The target is a DUF4398 domain-containing protein from Myxococcota, possibly a single domain of it: MRRPLPWTRLAPALLALALTSACMENGNDYYAEGLRLLGEAERGACDLGFDAASGQAVINASRISTCLEKTKEGLAQLEKAKELGVDHRESNELLEKTRAEVAQMESMLKMVSRMENTQHLD

The starting binder is a nanobody, with residues numbered sequentially along each chain: EVQLVESGGGLVQPGGSLRLSCAASGFDFSSYEMSWVRQAPGKGLEWIGRINEGKPGKYNPSLQSLVTISRDNSKNTLYLQMNSLRAEDTATYYCAREGLRIKFLPYWGQGTTVTVSS

Backbone model:
């Protein structure tokens, strides 16, 4: 078995990880962090129905923007994972789905922001 | 392409009832949670409730006694039954498809307007 070879060489050779682990990251760590962030977003900011904490059932640009920003944080981690070589069916499917969701949320934010701007909000 | 088309709005007297419909196309309707939202004149968007296949609807508590959401997957149609309507229920009503992984409402119809007035 070729061990991911000694971490004492540059990043293409995977050999400096013992010395650079704080600076030279493993793509799988980014993938895992992306999954964690997207899960947090799903359970929190992106649950745009009734907000039990505030007692609100109002959907507004602020709530959509918070969901979007949390999702973008997760997406950035997935993009970094891809850049660092994470490239299997499940990771690619998640990356593409997350990109599409961000684009859709950006479109919804524009629409809701326009509606708020054209109607006087109490 | 995802399309949602609401219908059934109109003028209704206080205390009256109305059923709104939402025709869906361009996606596998039975695979998605569906929601109703509304916007009264001069107000923000208000979530009414959501329904998943095979489960009772989940509702905004302040509207729960007034509304019932149902769906007919064979017709790709979502319904909103509203009863005991009041003047404050005057609004444009939108149906929306929720996301599968992130509960985000990326697709909305054009809306149908309900006016509750004498």
């Amino acid at each position: 078995m070729r061990r991911p070879l000694p971490w004492t060489r540059l990043a293409p050779a995977l050999l400096a990880l013992a010395l650079t682990s704080a600076c030279m990251e493993n793509g799988n760590d980014y993938y895992a962090e992306g999954l964690r962030l997207l899960g947090e977003a799903e359970r929190g900011a992106c649950d745009l129905g009734f907000d039990a904490a505030s007692g609100q059932a109002v959907i507004n640009a602020s709530r959509i923007s918070t969901c979007l920003e949390k999702t973008k944080e997760g997406l950035a981690q997935l993009e970094k994972a891809k850049e660092l070589g994470v490239d299997h069916r499940e990771s690619n499917e998640l990356l593409e789905k997350t990109r599409a969701e961000v684009a859709q949320m950006e479109s919804m934010l524009k629409m809701v922001s326009r509606m708020e701007n054209t109607q006087h909000l109490d | 392409e995802v399309q949602l088309v609401e219908s059934g709005g109109g003028l209704v007297q206080p205390g009256g009832s109305l059923r709104l419909s939402c025709a869906a196309s361009g996606f596998d309707f039975s695979s998605y949670e569906m929601s109703w939202v509304r916007q009264a004149p001069g107000k923000g968007l208000e979530w009414i409730g959501r329904i998943n296949e095979g489960k009772p609807g989940k509702y905004n508590p302040s509207l729960q006694s007034l509304v019932t959401i149902s769906r007919d997957n064979s017709k790709n149609t979502l319904y909103l039954q509203m009863n005991s309507l009041r003047a404050e229920d005057t609004a444009t009503y939108y149906c929306a498809r929720e996301g599968l992984r992130i509960k985000f409402l990326p697709y909305w119809g054009q809306g149908t307007t309900v006016t509750v007035s004498s």

The site combines target helices with a loop region around C46 to I59. The nanobody's framework residues L45 and W47 form backbone hydrogen bonds with target I59 and A57, while its CDR3 loop lies against a helical face bearing E101, M105 and M108. All structures and binding effects here come from computation, and none is measured in a laboratory.

What happens with I102V+L105F in CDR3, where I102 rests on target C46 and E101 and L105 has no steady partner? Predicted affinity hardly moves. V102 keeps only C46, while F105 reaches target I59 and M108, so a loss and a gain may cancel.

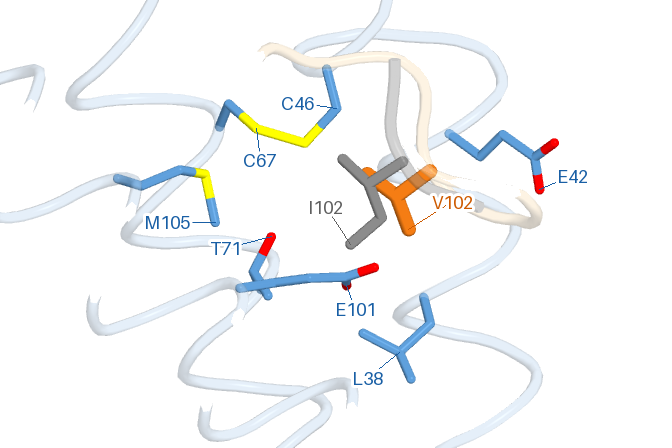
I102V is shown with the old side chain gray, the new one orange, and target residues, including C46 and E101, blue. Here and below, any dashes link polar atoms that lie close in one sampled model; the text counts only contacts that most of the models share.

Binder F104 nestles among target L48, I64, M105 and M108. What if it shrinks along with its idle neighbor, in F104V+L105V? The mutant is expected to bind about as well as the start. V104 meets target C46, L48, C67 and M105, and V105 grazes L48 and M108, suggesting that this hydrophobic patch does not require a ring.

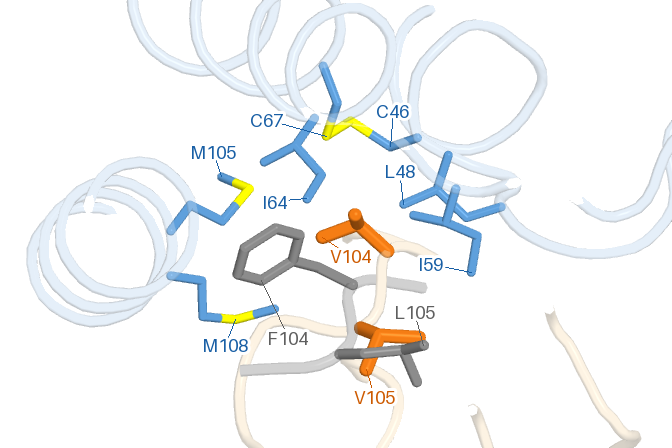
F104V+L105V appears beside target C46, L48, C67, M105 and M108.

In CDR2, R50 forms a salt bridge with target D47. How does R50Y fare? It is predicted to bind more weakly. The mutant cannot be placed reliably on the target, so its contacts are unknown, but losing the charge pair is a plausible cause.

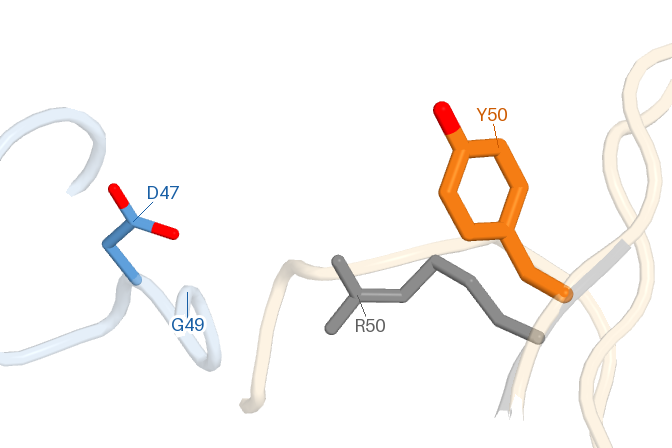
R50Y is drawn with target D47 and G49.

What does F104I do alone, replacing the ring that touches target L48, I64, M105 and M108? The score is essentially level. I104 retains L48 and M105, and binder W47 loses target F50. An aliphatic side chain apparently covers enough of the patch.

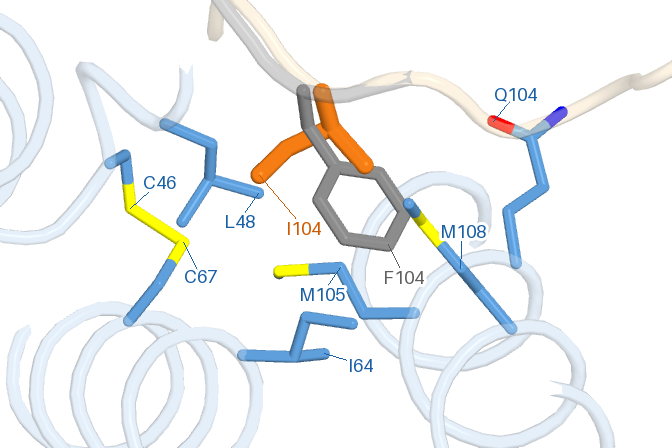
F104I sits among target L48, I64, M105 and M108.

CDR3 residue R101 lies along target L94 and K97. What follows from R101K+F104Y, which also adds a hydroxyl to the ring beside target L48 and M105? Predicted affinity decreases, and no dependable binding geometry emerges. Burying a hydroxyl may be costly, although the lysine could also be responsible.

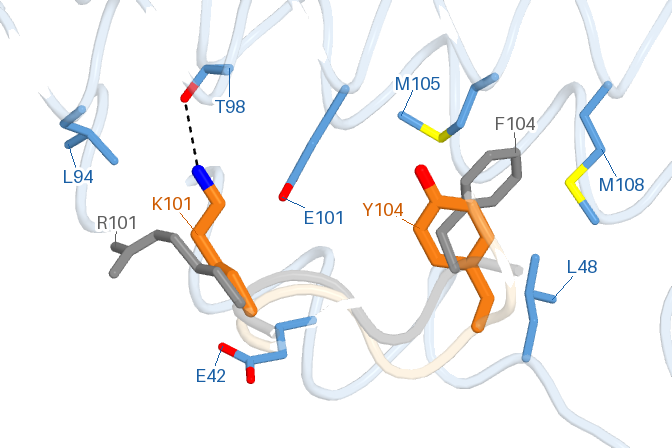
R101K+F104Y is shown with target L48, L94, E101 and M105.

How does the spot between target C46 and E101, occupied by binder I102, respond to I102Y? Predicted binding stays about the same. Y102 touches only E101, and binder R101 gains a salt bridge to that glutamate while W47 loses target F50, perhaps an even trade.

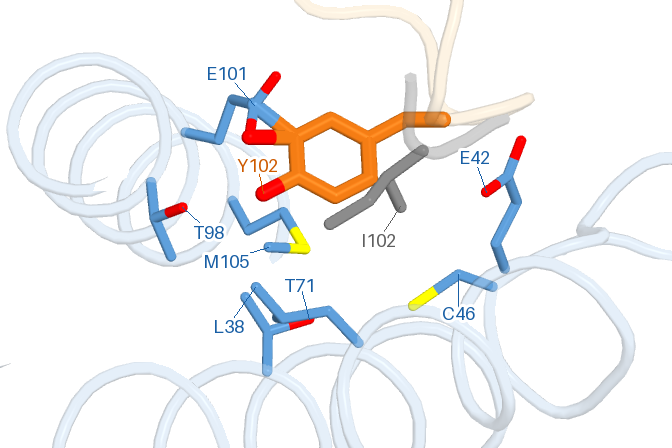
I102Y appears near target C46, E101 and M105.

Binder K103 only brushes target C46 and D47, whereas F104 fills the patch around target L48. What comes of K103Y+F104N? This mutant is inferior by the score, and its placement is uncertain. A polar asparagine probably suits the greasy patch poorly, but its effect cannot be separated from the tyrosine's.

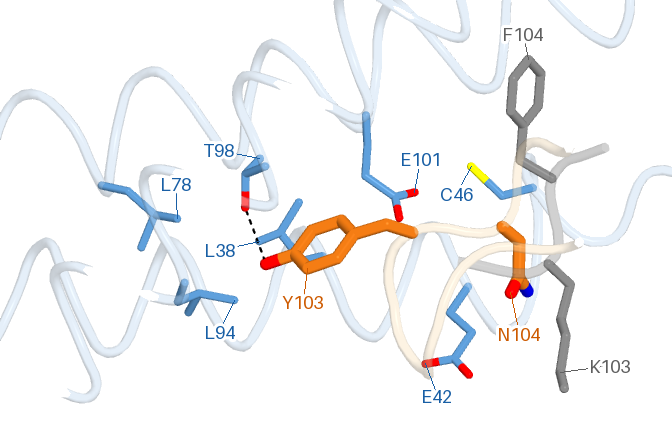
K103Y+F104N is drawn with target L38, E42, C46 and E101.

Elsewhere in CDR3, L100 skims target K97 and Y107 hydrogen-bonds to target Q104. Where does L100D+Y107L lead? Predicted affinity is effectively unchanged. D100 forms a salt bridge with K97, and binder R101 gains target L38, E42 and E101, but L107 lets go of Q104, which may offset those gains.

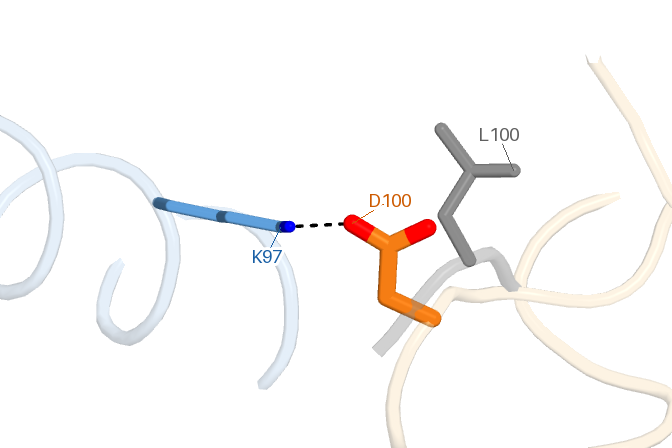
L100D is shown next to target K97.

What about L105V alone, given that the leucine has no lasting hold on the target? The mutant roughly ties with the start. V105 touches target E101, Q104 and M105, and binder I102 gains target L38, yet these extra contacts bring no clear predicted benefit.

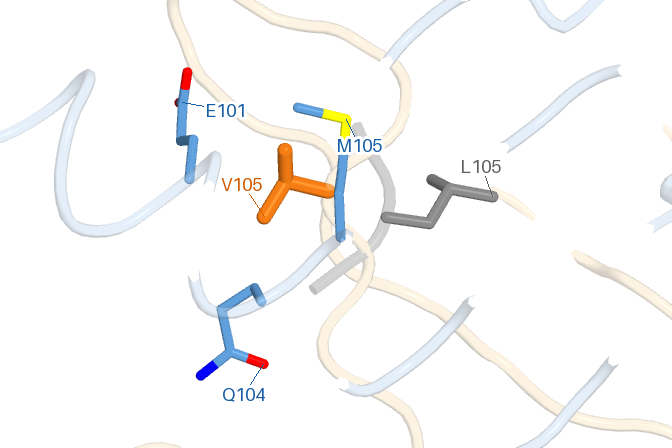
L105V appears with target E101, Q104 and M105, the old binder overlaid on the new pose.

Does K58A matter, at a CDR2 lysine with no steady target contact? Expected binding remains similar. The alanine also stays clear of the target, the likely explanation, and the starting sequence is still the best design so far.

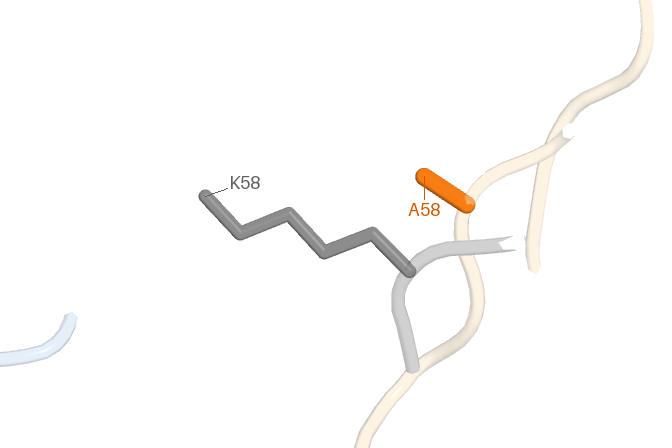
K58A is shown with no target residue near enough to draw.

Suppose R101, against target L94 and K97, and F104, in the hydrophobic patch, change through R101K+F104R. What then? The mutant is predicted to bind worse, with no trustworthy pose. Burying a charge could explain this, but both mutants containing R101K fare poorly, so that substitution remains a suspect.

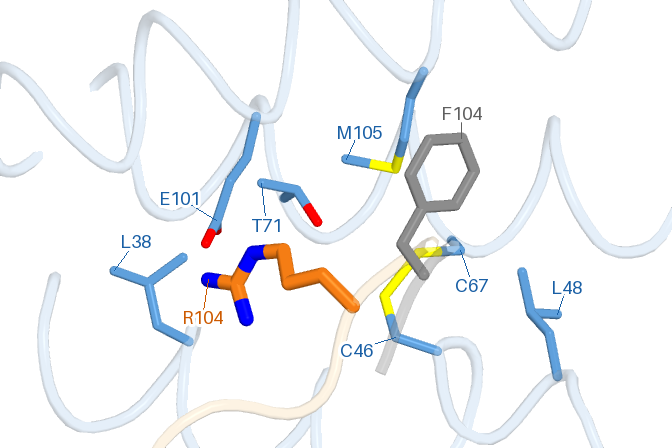
F104R is drawn among target C46, L48, C67 and M105.

What does R101Y do to that same arginine's place along target L94 and K97? Predicted affinity increases, and this becomes the best design so far. Y101 keeps L94, binder residues 100 to 102 now hydrogen-bond through their backbone to target E101, and binder W47 gains target L48. The ring may settle CDR3 so that its backbone NH groups face the carboxylate.

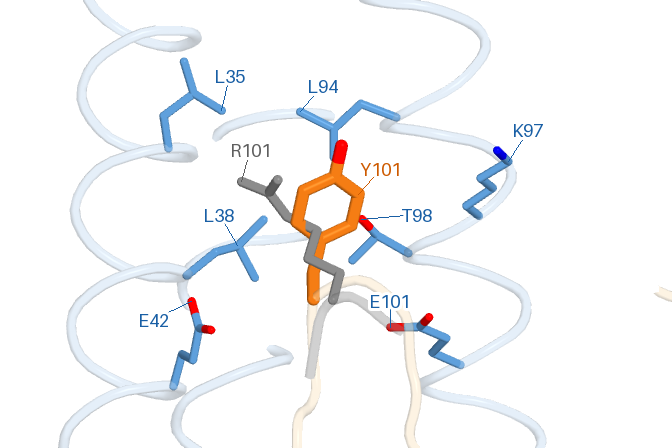
R101Y appears with target L38, L94, T98 and E101.

With Y101 in place, binder I102 touches target T71, E101 and M105. How does K58A+I102R compare, again removing the uninvolved lysine? It is expected to be a weaker binder. A58 touches nothing, R102 shifts to target E42, and other binder contacts with target L48 and I59 disappear. Since K58A was neutral earlier, the likelier cause is arginine leaving a largely nonpolar niche.

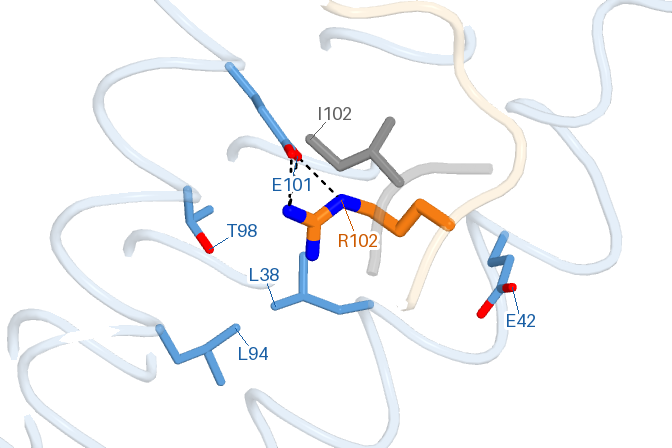
I102R is shown with target L38, E42 and E101, the old binder overlaid on the new pose.

Binder E98, in CDR3, has no steady partner, while F104 now bonds to the backbone of target C46 and spreads over a patch including L48, I64 and M105. What is the effect of E98K+F104I? The mutant is predicted to bind more tightly, and both substitutions are carried forward. K98 forms a salt bridge with target E42, I104 touches target L48, G49 and I59, and Y101 gains a hydrogen bond to target T98, although some framework packing is lost. Reversing the charge near E42 is an attractive explanation, but E98K is never tested alone.

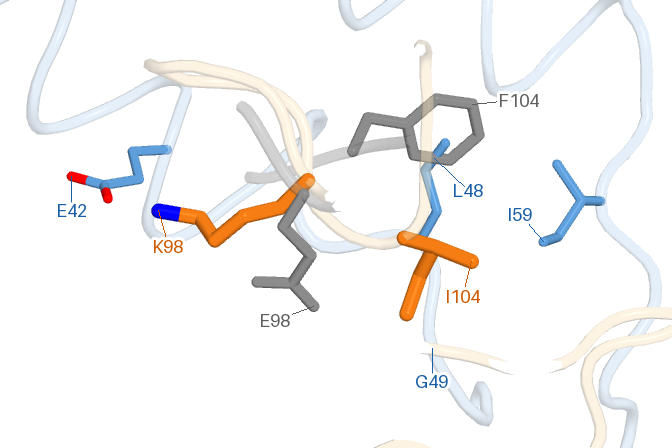
E98K+F104I appears with target E42, L48, G49 and I59, the old binder overlaid on the new pose.

Binder K103 now pairs with the backbone of target C46 and leans on D47. What does K103S bring? Predicted affinity decreases. S103 keeps the backbone pairing and adds a hydrogen bond to the backbone of target L48, but Y101 trades target T98 for L94, and I104 loses target G49. Those losses may outweigh the new bond in this setting.

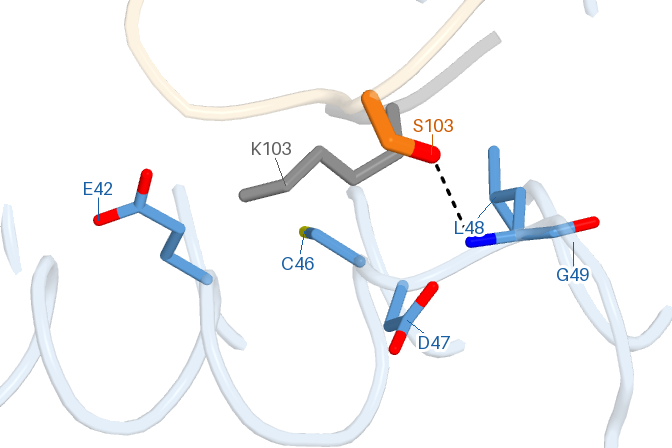
K103S is drawn beside target C46, D47, L48 and G49.

And what of K103S+L105D, which replaces that lysine beside target C46 and D47 together with a leucine now resting on target M108? This mutant is far superior by the score and becomes the best design so far. S103 hydrogen-bonds to the backbones of target C46 and L48, and Y101 keeps target T98, though I104 again loses G49. D105 lies near target E101, where like charges should repel, so the contacts do not readily explain so large a gain. Because serine alone is unfavorable, aspartate evidently matters, perhaps by shaping the loop.

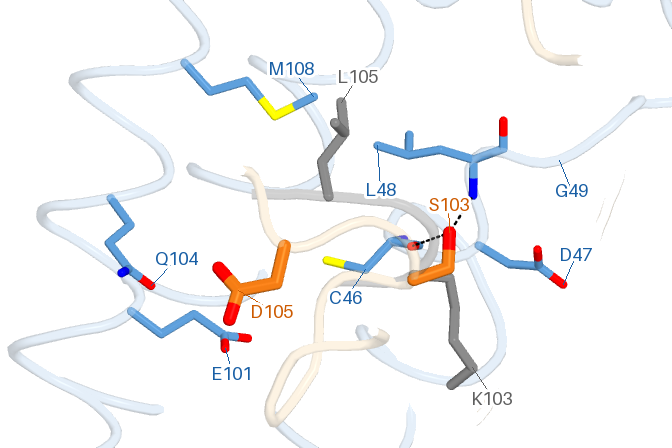
K103S+L105D is shown with target C46, L48, E101 and M108.

Binder Y101 now fits against target L38, T71 and T98, and P106 against target M108. How does Y101R+P106L turn out? It is predicted to bind far more weakly and is set aside. R101 makes a salt bridge with target E42 but gives up T71 and T98, while L106 keeps M108 and adds a backbone hydrogen bond to target Q104. Losing the ring's fit, the proline's rigidity or both may cost more than the new bonds repay.

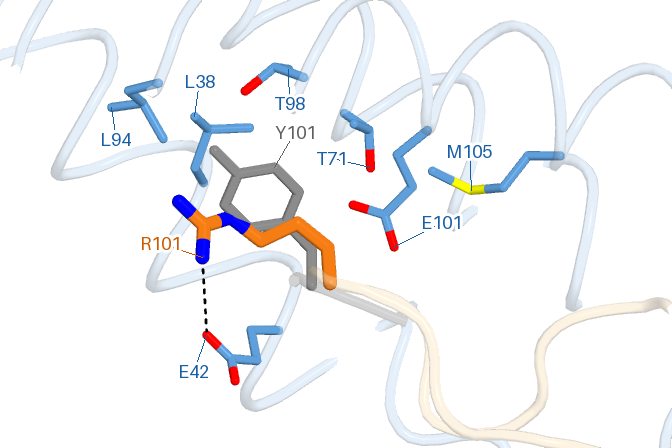
Y101R appears among target L38, E42, T71, T98 and E101.

The best design overall, predicted to bind far better than the start, carries E98K+R101Y+K103S+F104I+L105D: EVQLVESGGGLVQPGGSLRLSCAASGFDFSSYEMSWVRQAPGKGLEWIGRINEGKPGKYNPSLQSLVTISRDNSKNTLYLQMNSLRAEDTATYYCARKGLYISIDPYWGQGTTVTVSS

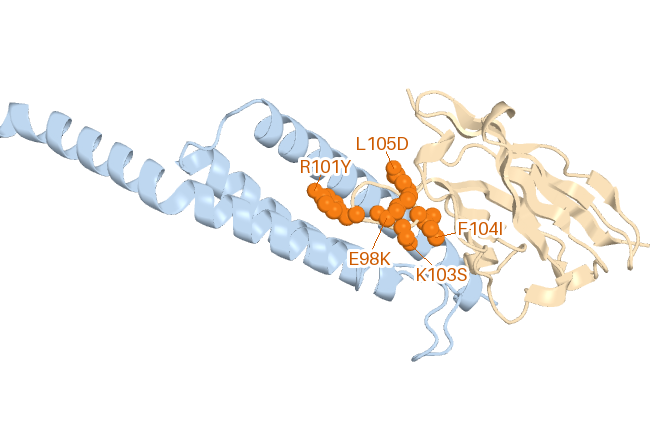
The final complex shows the target in pale blue and the binder in pale orange, with substituted side chains as orange spheres.

The predictions favor a binder that holds both the target's loop region and its helices. In the framework, L45 and W47 pair with the backbone of target I59 and A57, and W108 covers target M108 and M111, although none of these is varied. Positive side chains at binder positions 50 and 98 complement target D47 and E42.

In CDR3, the favored arrangement has tyrosine at 101 against target L38, T71 and T98, a hydrophobic residue at 102, and the backbone of 100 to 102 bonded to target E101. Serine at 103 is favored only alongside aspartate at 105, with proline retained at 106. Position 104 tolerates phenylalanine, isoleucine or valine, though it is not among the final design's main contacts. The predictions argue against tyrosine at 50 and, from paired substitutions only, against arginine at 102, a basic residue in place of Y101, and polar or charged side chains at 104.